Reshaping a minibinder for a Hydra RNA helicase

The target is a sequence from ATP-dependent RNA helicase DHX8-like isoform X1 of Hydra vulgaris: MEELRQLEFLSLLSKVCTELENHLKINDKTLAEFIIMLASKSKTVKGFKSQLYKNGAEFPDSLILNLHRLTKHLHPVCPSKREVSVLY

The starting design is a helical minibinder of 90 residues: QIRILRRYFRYMRKTGMSLKSFKKFAKFIINARFSALLERLGDGSDGSSLADLAESVSKFFKSLENDSLSYDEIESQFEKALSKIERVAQ

This is the structural model for those sequences.
């Protein structure tokens, strides 16, 4: 179970890094991890764009859509599933 | 790791990015690095080092509100903030 979650996260991370490299010519695991974390804070593209802009990442809409699709299709499985959320 | 980000930061400047966008991109990188550090340290036992770093990051963000900063000055402030994050991370 934990090994499967780690593999899914690493796959997502790799795909996000590829998108960053293709669009911004930057391949940075830490930036990709931050983007994935911001995506987990909203279920909508509009909310994701707002989170990115709030943090200084004013990406083109095409990149935002691609990142959103990646993060929602692969379902974030990283440790962000912590029990501090009262809604779960 | 830092050398790669410095190179990309300079690259973004060369692509004709506006001063306003350059500030925002610098903020994005620092936010990402600080967030990663906080996540690695967890519920952090070394509060004084983390407090000093948080103050430095806050000062960096506040310095970006200055409309008179040049690209070189923004880059210098970015380097200072990034280096402090990297030092605490090691």
């Amino acid at each position: 179970m934990e090994e499967l979650r780690q593999l899914e996260f690493l796959s997502l991370l790799s795909k996000v890094c590829t998108e960053l490299e293709n669009h911004l010519k930057i391949n940075d695991k830490t930036l990709a991890e931050f983007i994935i974390m911001l995506a987990s804070k909203s279920k909508t593209v509009k909310g994701f764009k707002s989170q990115l802009y709030k943090n200084g990442a004013e990406f083109p809409d095409s990149l935002i859509l691609n990142l959103h699709r990646l993060t929602k299709h692969l379902h974030p499985v990283c440790p962000s599933k912590r029990e501090v959320s009262v809604l779960y | 790791q830092i050398r790669i980000l410095r190179r990309y930061f300079r690259y973004m400047r060369k692509t004709g990015m506006s001063l306003k966008s350059f500030k925002k991109f610098a903020k994005f990188i620092i936010n990402a690095r600080f967030s990663a550090l906080l996540e690695r340290l967890g519920d952090g036992s070394d509060g004084s080092s983390l407090a000093d770093l948080a103050e430095s990051v806050s000062k960096f963000f506040k310095s970006l509100e200055n409309d008179s900063l040049s690209y070189d000055e923004i880059e210098s402030q970015f380097e200072k903030a990034l280096s402090k994050i990297e030092r605490v991370a090691q």

The site on the target combines hydrophobic helix residues (Leu31, Phe34 and Ile35) with two loops, one carrying Ile26 and Asp28 and the other including Gly56 through Phe59. The binder lays its second helix across this surface, while its first helix meets the loop around target Ile26. All structures and binding effects here are model predictions, and experiments might show otherwise.

The first candidate is Ala32Ile + Arg33Ala. In the binder's second helix, Ala32 rests against target Leu31 and Phe34, while Arg33 forms a salt bridge with target Asp28 and a hydrogen bond to target Thr30. The pair greatly weakens predicted binding and is dropped. No reliable bound arrangement emerges. Crowding at position 32 or loss of the arginine's polar contacts could be responsible.

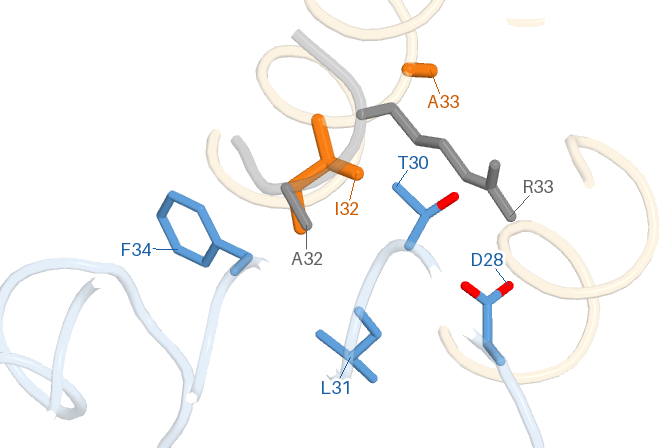
Ala32Ile + Arg33Ala, with old side chains in gray, new ones in orange, and target Asp28, Thr30, Leu31 and Phe34 in blue. Each close-up shows one of several predicted models, with close polar atoms joined by dashes; the description keeps to bonds found in a majority of the models.

Consider Ala32Asn + Arg33Thr, which replaces the same two residues with neutral polar ones. Relative to the starting design, expected affinity is sharply lowered, and the candidate is set aside. Its placement on the target is uncertain. Asparagine may fit poorly against hydrophobic side chains, and threonine cannot supply a salt bridge.

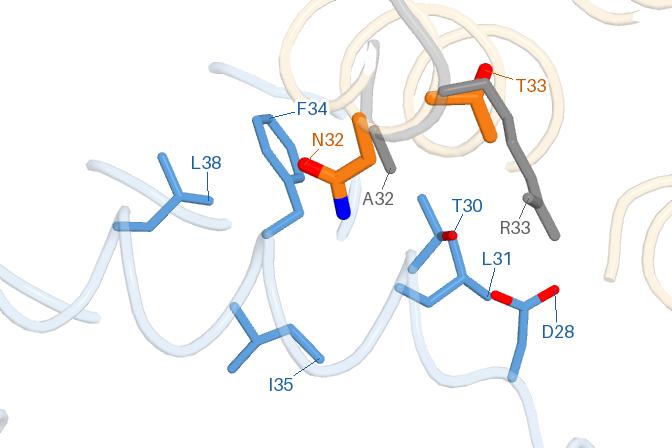
Ala32Asn + Arg33Thr laid onto the earlier design's pose, near target Asp28, Thr30, Leu31 and Phe34.

Next is Phe28Met + Ile29His. Binder Phe28 nestles among target Leu31, Phe34, Ile35, Gly56, Ala57 and Phe59, whereas Ile29 only grazes target Leu31. With these swaps, predicted binding weakens greatly, so the starting design stays. No convincing complex forms. Removing so well surrounded a ring is a plausible cause, though the histidine may contribute.

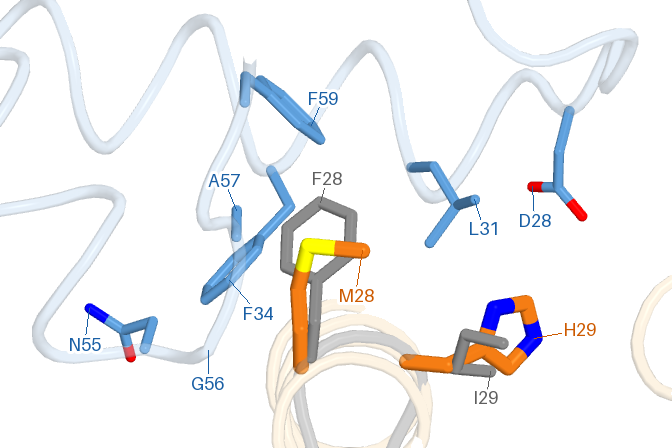
Phe28Met + Ile29His laid onto the earlier design's pose, near target Leu31, Phe34, Ala57 and Phe59.

Tyr8Lys changes a first-helix residue that lies against target Lys25 and Ile26. The binder carrying it outperforms the starting design in modelled binding and becomes the best design so far. Lys8 only brushes target Leu24, Lys25 and Ile26, but binder Phe25 now meets target Ile26, and binder Lys27 touches target Asn55 and hydrogen-bonds to the backbone of target Lys54. Losing the bulky ring may let the second helix settle more closely.

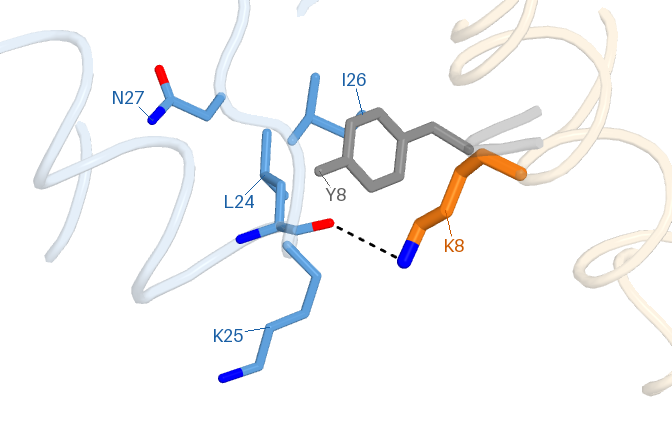
Tyr8Lys beside target Leu24, Lys25, Ile26 and Asn27.

Ile4Gln + Arg33Lys alters a first-helix residue with no lasting target contact and the arginine that engages target Asp28 and Thr30. This variant's predicted binding surpasses that of the best design so far, and both swaps are kept. Lys33 retains the salt bridge and still touches target Thr30, without the hydrogen bond, while Gln4 stays off the interface. These contacts do not explain the gain.

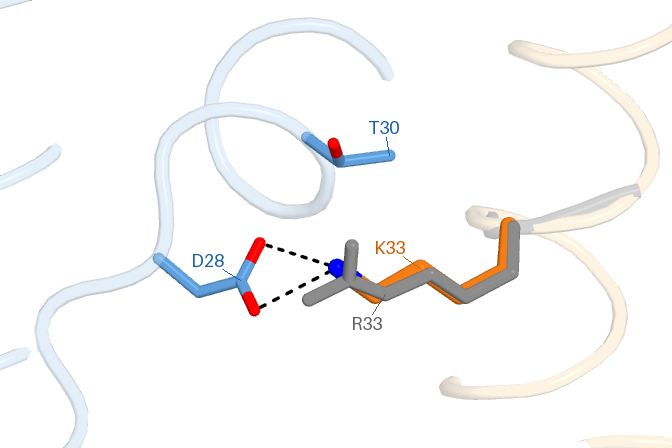
Arg33Lys near target Asp28 and Thr30, with the old binder laid onto the new pose.

In Lys33Tyr + Ala36Ile + Ala54Gly, the outgoing lysine pairs with target Asp28, Ala36 skims target Thr30, and third-helix Ala54 has no steady partner on the target. The combination strengthens predicted binding and is carried forward. Tyr33 hydrogen-bonds to target Asp28 and lies against target Thr30 and Leu31, while Ile36 covers target Thr30, Glu33 and Phe34. Farther along, binder Glu39 reaches target Met37, and binder Arg40 forms a salt bridge with target Glu33. The longer contact surface probably helps, although no single swap can be credited.

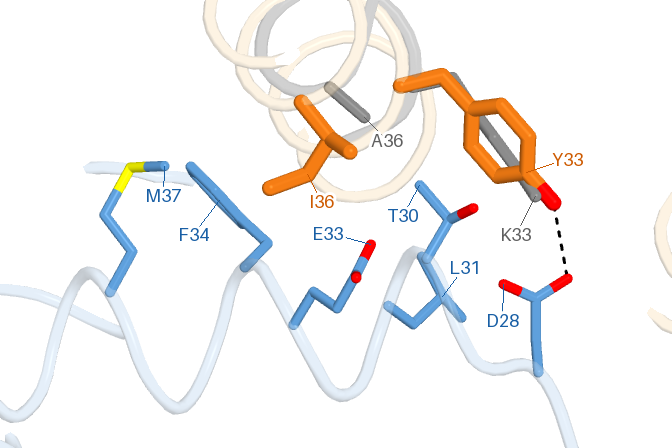
Lys33Tyr + Ala36Ile against target Asp28, Thr30, Leu31, Glu33, Phe34 and Met37.

Consider Phe25Met + Ser35Ala + Ala81Leu. Binder Phe25 touches target Leu24 and Ile26, Ser35 touches target Phe34, and fourth-helix Ala81 lies outside the interface. Computed affinity is neither clearly raised nor lowered, and the swaps are not kept. Met25 and Ala35 retain the old partners, suggesting that they are adequate substitutes, though binder Lys8 loses contact with target Ile26.

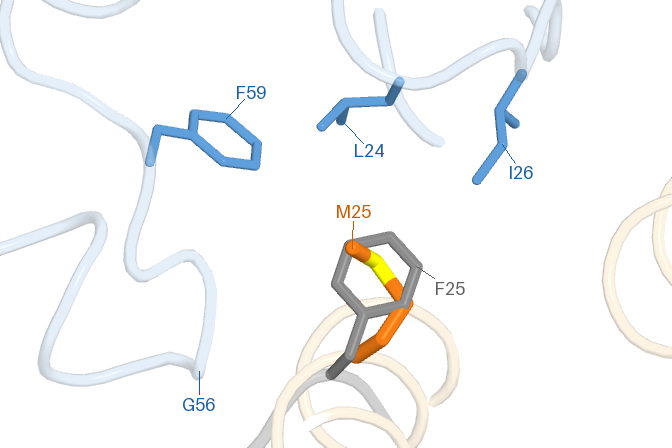
Phe25Met with target Leu24, Ile26, Gly56 and Phe59.

Lys27Val + Ala32Met replaces a lysine now only lightly touching target Asn55 and the alanine facing target Leu31 and Phe34. With this pair, predicted binding weakens severely, and the candidate is discarded. It finds no dependable position on the target. As with isoleucine and asparagine, position 32 may lack room, but each of those swaps also came with a companion.

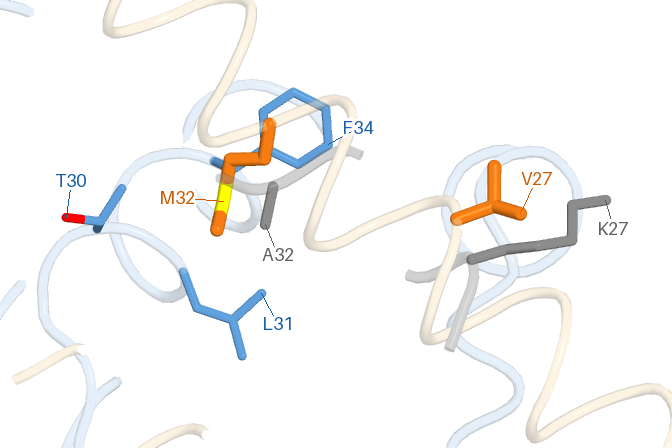
Lys27Val + Ala32Met with target Thr30, Leu31 and Phe34.

Arg40Lys changes the binder's salt-bridge partner for target Glu33. This candidate roughly matches the best design so far in modelled binding, and Arg40 stays. Lysine makes the same bridge, so either positive side chain appears to serve.

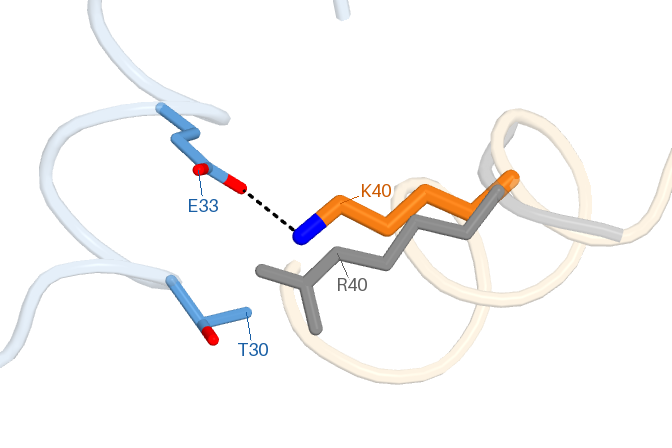
Arg40Lys near target Thr30 and Glu33.

Phe28Met + Glu39Trp replaces the ring lodged between the target's helix and loop, along with the glutamate on target Met37. The variant's predicted binding falls below that of the best design so far, and it is dropped. Met28 keeps target Leu31 and the nearby loop but loses target Phe34, Ile35 and a backbone hydrogen bond to target Asn55. Trp39 lies instead against target Cys78, Pro79 and Val84. Methionine probably fills the hollow less completely, though tryptophan may share responsibility.

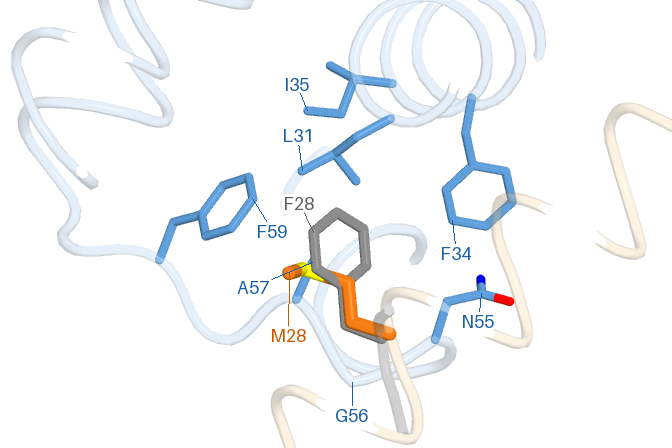
Phe28Met among target Leu31, Phe34, Ile35, Asn55, Gly56, Ala57 and Phe59.

Ala32Ser adds a hydroxyl to the small side chain against target Leu31 and Phe34. It leaves predicted binding essentially unchanged and is not adopted. Serine keeps both contacts, although binder Tyr33 slips off target Leu31. Small size thus seems to matter more here than strict hydrophobicity.

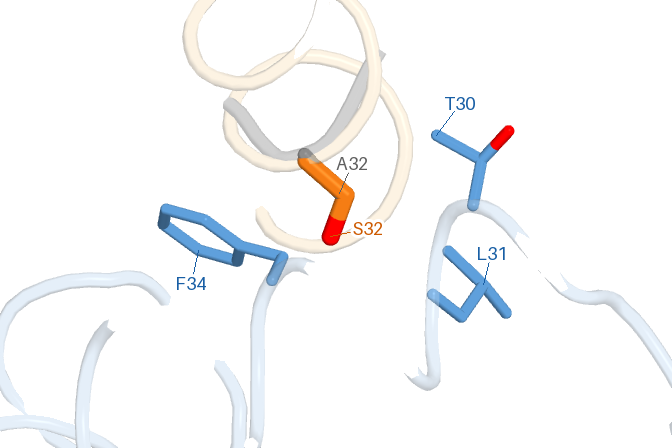
Ala32Ser beside target Thr30, Leu31 and Phe34.

Consider Lys20Arg + Lys24Arg, early in the second helix. Lys20 has no stable target contact, while Lys24 touches target Gly56 and forms a salt bridge with target Glu58. Expected affinity is raised, and this becomes the best design so far. Both arginines pair with target Glu58, and Arg24 hydrogen-bonds to the backbone of target Tyr53, though binder Tyr33 loses target Leu31. Arginine's longer reach and broad charged group probably suit this edge of the site.

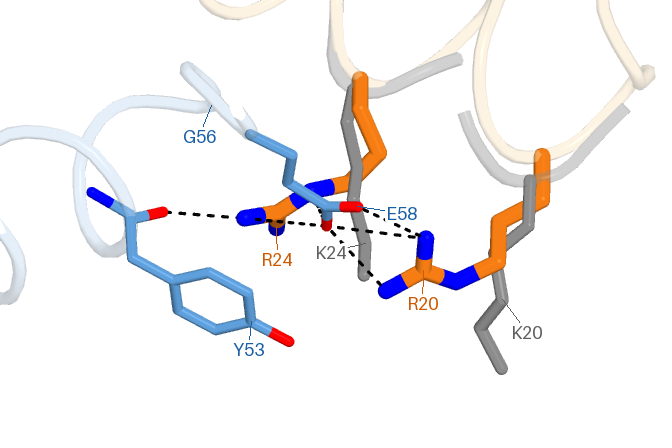
Lys20Arg + Lys24Arg near target Tyr53, Gly56 and Glu58.

Tyr11Arg + Lys27Ile changes a first-helix tyrosine that no longer holds a target contact and a lysine that grazes target Lys54, Asn55 and Gly56. With these swaps, predicted binding holds about steady, and neither is kept. Arg11 stays free and Ile27 remains marginal. Among other shifts, binder Lys8 trades a hydrogen bond to the backbone of target Lys25 for a salt bridge with target Glu21, so gains and losses may cancel.

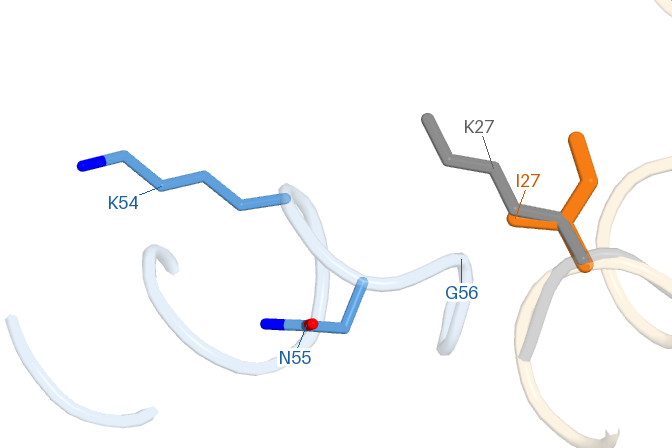
Lys27Ile beside target Lys54, Asn55 and Gly56.

Phe22Ile + Ser63Ala alters residues in the second and third helices, neither in steady contact with the target. This binder underperforms the best design so far in computed binding and is set aside. The new residues also stay off the interface, but binder Met12 loses target Ile26 while binder Ile29 gains target Leu31. Altered packing within the binder is possible, but the contacts give no clear explanation.

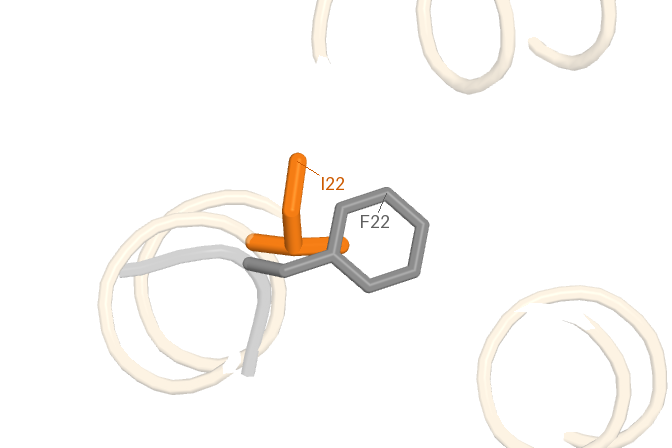
Phe22Ile, with no target residue close enough to be drawn.

Phe28Ile + Glu39Thr returns to the ring in the target's hydrophobic hollow and the glutamate on target Met37. The variant's predicted binding falls far short of the best design so far, and it is rejected. Ile28 misses target Ile35, Gly56 and Phe59, and Thr39 scarcely reaches target Met37. Binder Arg20 also loses its salt bridge, and Arg24 its hydrogen bond to target Tyr53. A shorter, branched side chain may seat the helix poorly, though the two swaps are not separated.

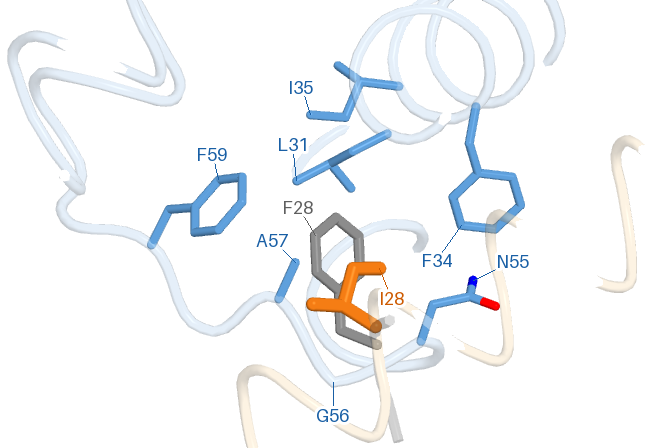
Phe28Ile among target Leu31, Phe34, Ile35, Asn55, Gly56, Ala57 and Phe59.

Ser35Ala, now on its own, removes a hydroxyl beside target Phe34. It leaves modelled binding about the same, and Ser35 stays. Alanine touches the same ring, so the hydroxyl appears dispensable.

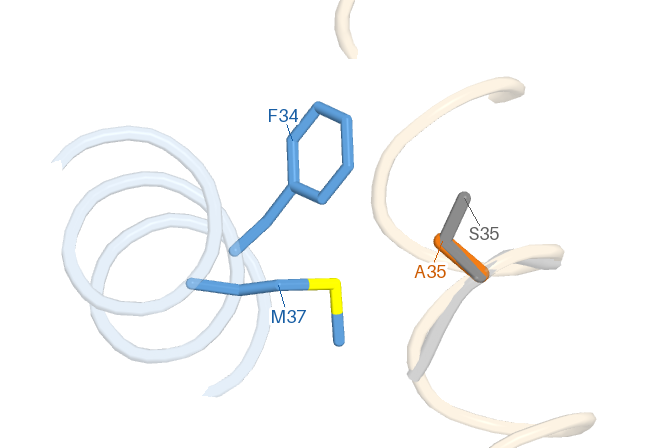
Ser35Ala near target Phe34 and Met37.

Consider Leu5Met + Phe28Glu. First-helix Leu5 lightly touches target Ile26, Asp28 and Leu31, while Phe28 occupies the hydrophobic hollow. Predicted affinity is greatly lowered, and the pair is dropped. The binder cannot be placed with confidence. Burying a negative charge among nonpolar residues is the likely difficulty, although an effect of Met5 cannot be excluded.

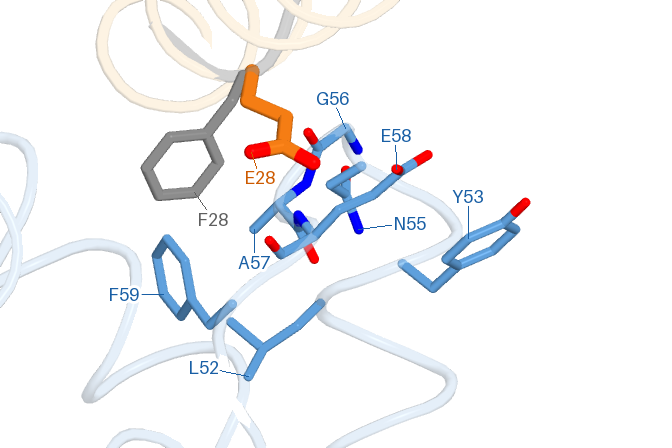
Phe28Glu laid onto the earlier design's pose, near target Tyr53, Asn55, Gly56, Ala57, Glu58 and Phe59.

The best design overall carries Ile4Gln + Tyr8Lys + Lys20Arg + Lys24Arg + Arg33Tyr + Ala36Ile + Ala54Gly. It is predicted to bind far better than the start, through a confidently modelled interface.

Its sequence is: QIRQLRRKFRYMRKTGMSLRSFKRFAKFIINAYFSILLERLGDGSDGSSLADLGESVSKFFKSLENDSLSYDEIESQFEKALSKIERVAQ

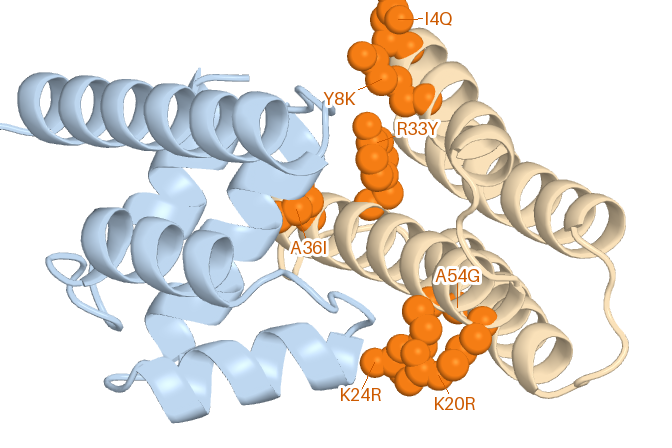
The final complex, with the target in pale blue, the binder in pale orange and side chains that differ from the start as orange spheres.

Against this target, the predictions favor a helix that sets Phe28 into the hollow lined by target Leu31, Phe34, Ile35 and Phe59, with alanine or serine one turn along at binder position 32. They favor extending that core with Tyr33 and Ile36 around target Thr30, and flanking it with positive charges: arginines at binder positions 20 and 24 for target Glu58, and arginine or lysine at 40 for target Glu33. In the binder's first helix, lysine is preferred to tyrosine at position 8, while second-helix positions 25 and 35 accept modest changes. The swaps to avoid, though all were seen only in combination, are those that remove the ring at binder position 28, put anything much larger than serine at 32, or disturb residues outside the interface as Phe22Ile + Ser63Ala does.